The target is a PEGA domain-containing protein from an unclassified Enterobacter.

Target sequence: MKKLSYNPPSINNNMNRLRQNLMHRLIKLTCAVNIMLITGCASSGYLVQYDSTPQSAMVICNGTQQGYTPLNLYYPKTVIDGSGDLYTQACQAVWASGASENYSQHIDTTRFPDGIKITAQRPDTDGYATDASADYQKKMNDEQIRQQNLQNFNQSMRAMQPKQTYCNQIGTQVFCNTY

Starting minibinder sequence: SEDYAPITLGEVKQLLAFFEKNPKKLTSKDDKKGIALLRSMAEEAEKHGSDDPNSTGFLLNEKEVKLVLRLIDKIQ

In silico complex, binder last:
């Protein structure tokens, strides 16, 4: 078997990481196979928005970090049962202080056909100032990045603006300025 | 509880962008199913205004994982 000739191209380290994660998860999915009804194609997912108060808590599902709130996760519609009930992963919000709160796992998708937002309220435990400060600092940093991107875009657009010439007639003479 | 295979919106868009530049690599019916799946995910995210590529993810079932892995293997 050719070990050296099978190296993937260096197009994107993200794709190599994704491939390894998916292969690892595929092994777990295959080992837990239970087949009752395998029907149809999953064309779109069901949206669950994981939020928290304060925001910027890490969403951890089955021990795996999923991302900071607000976080959008799409569940495959094939896991919604015939009654429209969806039972999600076991997820929790974890704040910088270590405070945590579990998310409810049961969703009645018939009441919320376009998706649902579930918000974890931080428990009344020590560390609130830390957790509120982490949220504030992340939001300030994100806003600074957004303002920088807008400034760079505006500078590019100004460089593309055509120069304009304005002319005034004063008596029999015409005076022109270009800006 | 249940295990899912996550893929981020950023990864979905990277795959779509690659195969838009390399459409000849889509040679099988399963390749086209995988592309259709990725497009439907990106369209669903746009419909809900979920445009942050790192704050939006999709949980894949076994069939979907196989389709995506087939596409990733064609990048090599």
């Amino acid at each position: 078997m050719k070990k050296l000739s099978y190296n993937p191209p260096s197009i994107n380290n993200n794709m190599n990481r994704l491939r390894q994660n998916l292969m690892h998860r595929l092994i777990k999915l295959t080992c837990a196979v239970n087949i009752m009804l395998i029907t149809g194609c999953a064309s779109s997912g069901y949206l669950v928005q994981y939020d928290s108060t304060p925001q910027s808590a890490m969403v951890i599902c089955n021990g795996t970090q999923q991302g900071y709130t607000p976080l959008n996760l799409y569940y495959p519609k094939t896991v919604i049962d015939g009654s429209g009930d969806l039972y999600t992963q076991a997820c929790q919000a974890v704040w910088a202080s270590g405070a945590s709160e579990n998310y409810s796992q049961h969703i009645d998708t018939t009441r919320f056909p376009d998706g649902i937002k579930i918000t974890a309220q931080r428990p009344d435990t020590d560390g609130y100032a830390t957790d509120a400060s982490a949220d504030y600092q992340k939001k300030m940093n994100d806003e600074q990045i957004r303002q920088q991107n807008l400034q760079n875009f505006n500078q590019s657009m100004r460089a593309m603006q055509p120069k304009q010439t304005y002319c005034n007639q004063i008596g029999t003479q015409v005076f022109c300025n270009t800006y | 509880s249940e295990d899912y295979a996550p893929i981020t919106l950023g990864e979905v868009k990277q795959l779509l962008a690659f195969f838009e530049k390399n459409p000849k690599k889509l040679t099988s019916k399963d390749d086209k199913k995988g592309i259709a799946l990725l497009r439907s995910m990106a369209e669903e995210a746009e419909k809900h205004g979920s445009d942050d590529p790192n704050s939006t993810g999709f949980l894949l079932n076994e069939k979907e994982v196989k389709l995506v892995l087939r596409l990733i293997d064609k990048i090599q």

Effects are judged by comparing predicted interfaces, so structures and outcomes alike are computed rather than measured.

## Variant 1: L59->T

For the L59->T variant, binding to the target is predicted to deteriorate sharply. In the starting design, which serves as the template, L59 of the binder's second strand pairs its backbone with target Y74 and rests against target Y74 and Y75. The variant cannot be placed reliably on the target, so its contacts are unknown. Threonine, shorter and partly polar, may cover this aromatic surface poorly. The template keeps L59.

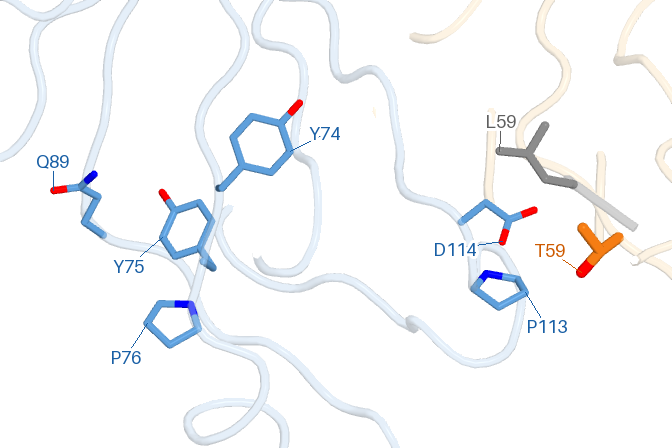
Binder L59->T with the old side chain in gray, the new one in orange, and target residues including Y74, Y75 and P76 in blue. Here and below, any dashes link polar atoms that lie close in one sampled model; a bond that most other predictions lack is treated as absent in the text.

## Variant 2: E2->A

There is reason to expect that E2->A makes binding neither stronger nor weaker. E2, in the binder's N-terminal loop, hydrogen-bonds through its backbone to target N62, whereas A2 only grazes target N62 and Q89. Neither that bond nor the acidic side chain appears to contribute much, and the template is unchanged.

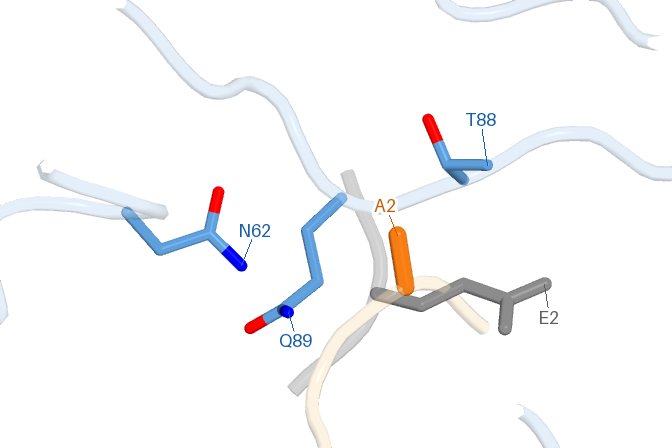
Binder E2->A beside target N62, T88 and Q89.

## Variant 3: S40->T

Once S40->T is in the sequence, predicted affinity stays about the same. S40, in the binder's second helix, forms a hydrogen bond to the backbone of target S43. Threonine retains a hydroxyl but makes only marginal contact with target A42 and S43, suggesting that the bond is dispensable. The substitution is not carried forward.

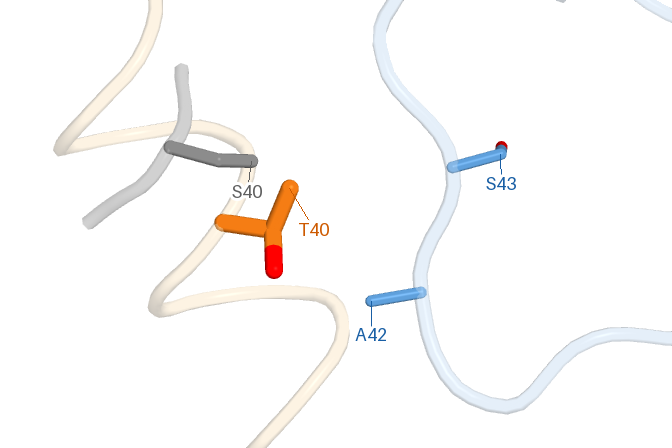
Binder S40->T with target A42 and S43.

## Variant 4: F58->Q

In the F58->Q variant, the modelled interaction with the target is greatly weakened. F58, in the binder's second strand, lies against target Y74, and with glutamine no dependable arrangement of the complex emerges. A flexible polar amide is probably a poor replacement for the flat hydrophobic ring next to this tyrosine. The template keeps F58.

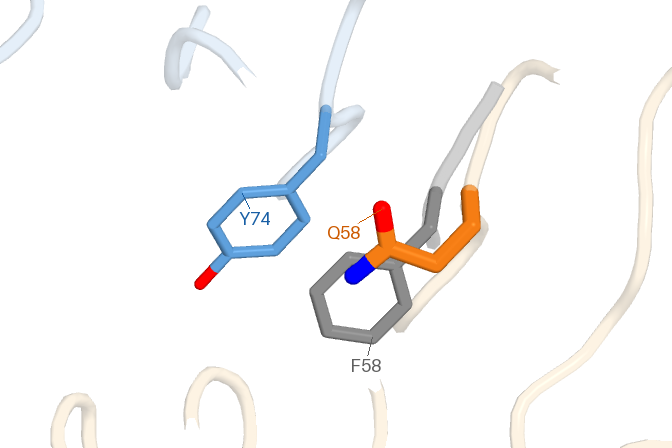
Binder F58->Q next to target Y74.

## Variant 5: S50->N

For the S50->N variant, computed binding improves. S50, in the loop after the binder's second helix, hydrogen-bonds to target N72. Asparagine preserves that bond, sits against N72 and also bonds to target Y74. Elsewhere, hydrogen bonds appear from binder E44 to the backbone of target G45 and from binder T56 to target N72. The longer amide, both a donor and an acceptor, plausibly bridges polar groups that serine cannot span. This variant becomes the template.

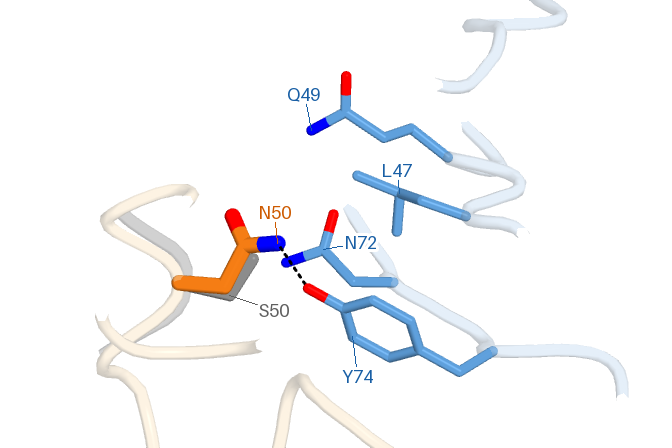
Binder S50->N among target L47, Q49, N72 and Y74.

## Variant 6: L59->Y

There is reason to expect that L59->Y makes binding much weaker. In the current template, binder L59 pairs with the backbone of target Y74 and leans on target Y75. The tyrosine variant yields no trustworthy binding geometry for comparison. Its rigid, hydroxyl-bearing ring may not fit a space suited to a compact aliphatic side chain. Leucine is retained.

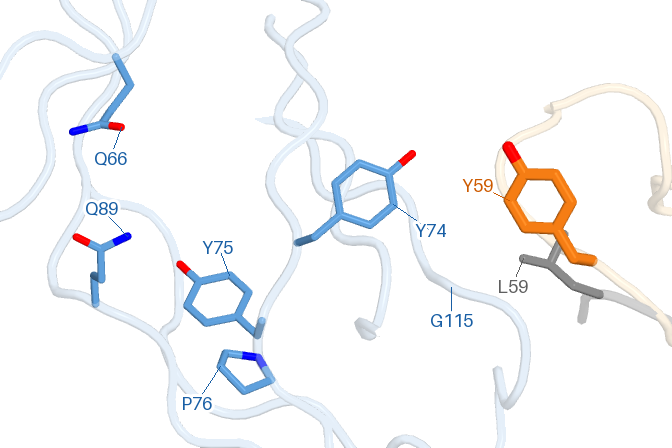
Binder L59->Y with target residues including Q66, Y74, Y75 and P76.

## Variant 7: V65->M

Once V65->M is in the sequence, affinity is expected to be essentially unchanged. V65, in the binder's third helix, contacts L22 and L26 on a target helix. Methionine stays against target L26 but trades L22 for R25. The site seems to accept either hydrophobic side chain without rewarding extra length, and V65 stays in the template.

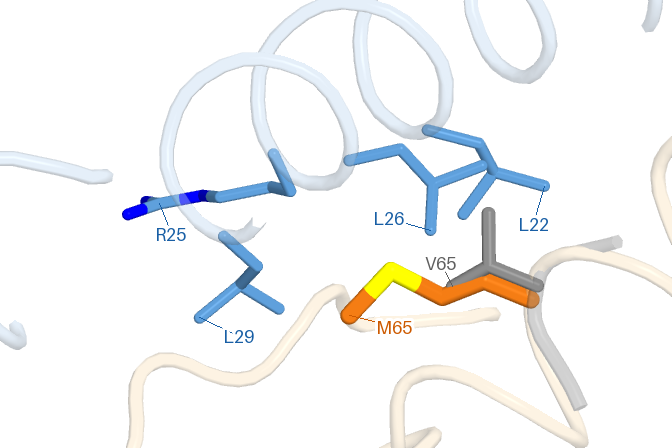
Binder V65->M alongside target L22, R25, L26 and L29.

## Variant 8: Q14->W

In the Q14->W variant, the predicted interaction is preserved. Q14, in the binder's first helix, hydrogen-bonds to target N14 and lies against target N14 and M15. Tryptophan gives up the bond and covers target I11 and M15. Meanwhile binder F18 loses its contact with target I11, and binder E62 reaches target L29. These gains and losses may cancel, and the template keeps Q14.

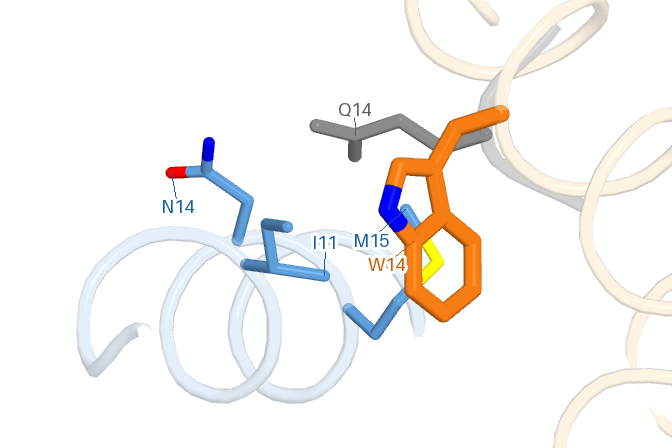
Binder Q14->W with target I11, N14 and M15.

## Variant 9: E11->D

For the E11->D variant, modelled binding deteriorates greatly. E11, in the binder's first helix, lies across target M15 and L18. Aspartate retains target L18 and gains a hydrogen bond to target N14 and a salt bridge with target R17, but leaves M15. Binder Q14 also stops resting against target N14. Since the charge is the same, glutamate's extra methylene probably matters for covering the hydrophobic helix face, and the new polar contacts do not appear to compensate. The substitution is discarded.

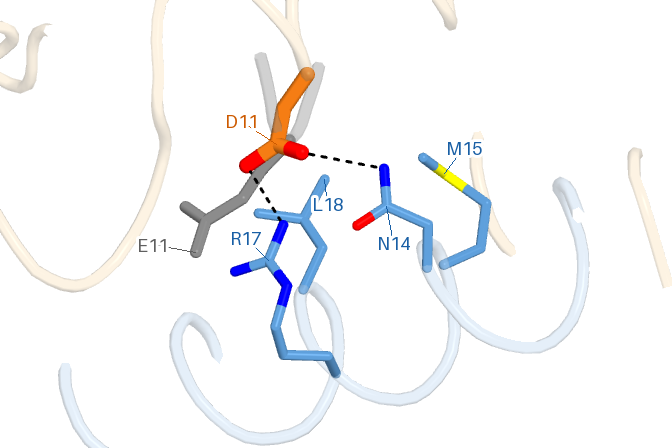
Binder E11->D beside target N14, M15, R17 and L18.

## Variant 10: S1->L

There is reason to expect that S1->L leaves binding much as it is. The binder's N-terminal serine only brushes target N62, T88, Q89 and Q105, and leucine finds no persistent partner. Binder E62 gains contact with target L29 and binder E64 hydrogen-bonds to target S43, without evident benefit. The terminus seems too loosely engaged to use a hydrophobic side chain, and S1 remains.

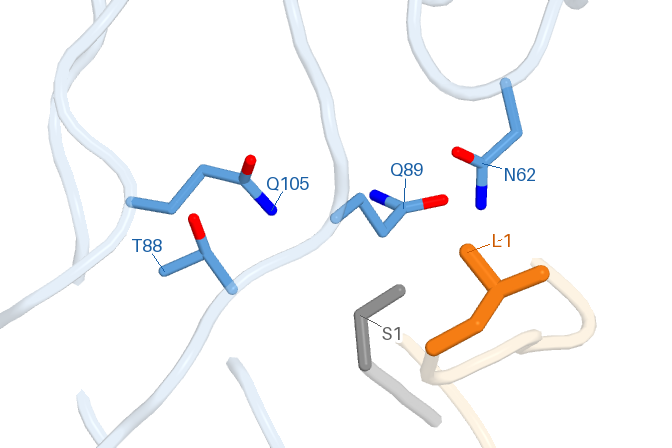
Binder S1->L with target N62, T88, Q89 and Q105.

## Variant 11: L59->S

Once L59->S is in the sequence, predicted affinity is far lower. Binder L59 joins the second strand to target Y74 and contacts target Y75, whereas the serine complex is too uncertain to interpret. Serine has the same backbone bonding groups, so the result suggests that strand pairing also needs a well-fitted nonpolar side chain here. The template is unchanged.

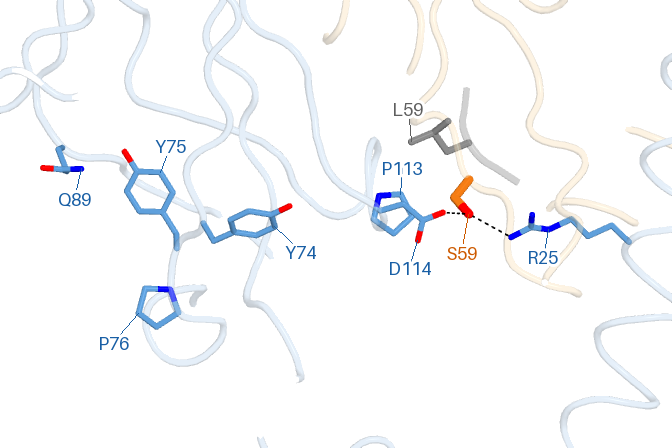
Binder L59->S with target residues including R25, Y74, Y75 and P76.

## Variant 12: G57->H

In the G57->H variant, the computed interaction is maintained. G57, in the binder's second strand, pairs with the backbone of target N72 and Y74. Histidine keeps this pairing, settles against target L71 and L73, and bonds to the backbone of target Q66. Binder Y4 and H48 gain hydrogen bonds to target R25 and D114, respectively, and binder L59 adds packing against target Y74. There is apparently room for a side chain, but the contacts do not explain the lack of benefit. G57 is retained.

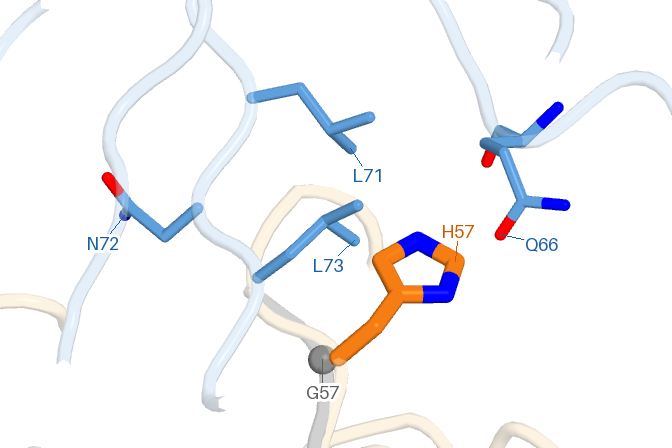
Binder G57->H near target Q66, L71, N72 and L73.

## Variant 13: E44->M

For the E44->M variant, binding is predicted to persist roughly unchanged. E44, in the binder's second helix, sits against target S44, G45 and Y74 and hydrogen-bonds to the G45 backbone. Methionine covers the same residues without the bond, suggesting that reach matters more than charge here. The template keeps E44.

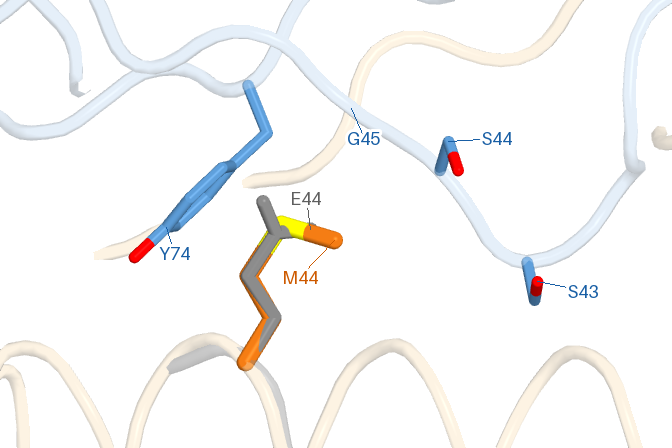
Binder E44->M with target S43, S44, G45 and Y74.

## Variant 14: P6->M

There is reason to expect that P6->M makes binding stronger. P6, in the binder's first strand, makes only glancing contact with target L18, L22, R25 and Q66. Methionine is just as lightly engaged, with target L18, L22, Q66 and L73, so the contacts do not account for the gain. Removing proline's backbone constraint may let the strand settle more favorably. This variant, which also carries S50->N, becomes the template.

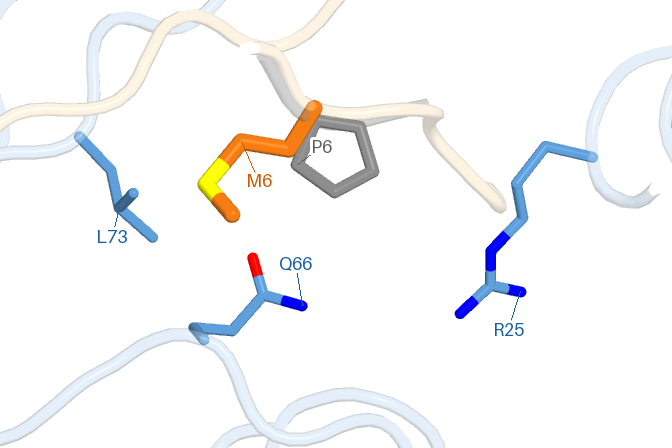
Binder P6->M beside target R25, Q66 and L73.

## Variant 15: L59->I

Once L59->I is in the sequence, modelled affinity is lower. Like leucine, isoleucine pairs with the backbone of target Y74 and contacts target Y75, and it adds packing against target Y74 and P76. Binder M6 also settles against target Q66. However, binder Y4 loses target Y75 and P76, and the salt bridge between binder D3 and target R25 disappears. Branching nearer the backbone may displace the binder's N-terminal loop, while the retained aliphatic character may explain why the loss is milder than with threonine, tyrosine or serine. L59 stays.

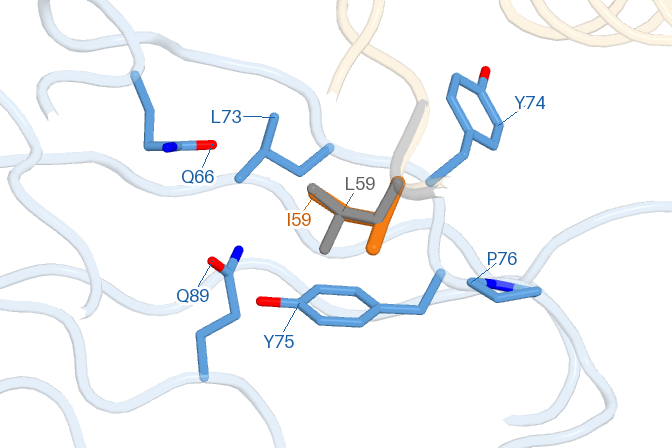
Binder L59->I with target residues including L73, Y74, Y75 and P76.

## Final design

The best design carries P6->M and S50->N. It is predicted to bind far better than the starting design, and its interface is modelled with confidence.

Final sequence: SEDYAMITLGEVKQLLAFFEKNPKKLTSKDDKKGIALLRSMAEEAEKHGNDDPNSTGFLLNEKEVKLVLRLIDKIQ

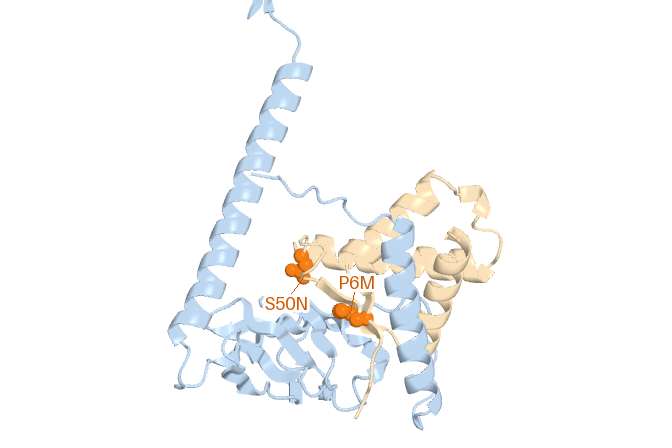
The whole final complex, with the target in pale blue, the binder in pale orange, and the substituted binder side chains M6 and N50 as orange spheres.

## What the target wants from a binder

The predictions favor a binder that engages both the target strand around N72 to Y75 and the helical face from I11 to L26. At the strand, binder S55, G57 and L59 supply backbone pairing, supported by an aromatic ring at binder position 58 and leucine at 59. Asparagine at binder position 50 links target N72 and Y74, and methionine is preferred to proline at binder position 6.

At the helical face, the predictions favor glutamate's length at binder position 11, across target M15 and L18. Binder V65, V68, L69, I72 and I75 provide hydrophobic cover, although only position 65 is tested.

The substitutions to avoid in the binder are polar, aromatic or beta-branched replacements for L59, glutamine for F58, and aspartate for E11. Binder positions 1, 2, 14, 40, 44, 57 and 65 each tolerate the substitution tried without gain, so added bulk or extra contacts alone do not ensure stronger predicted binding.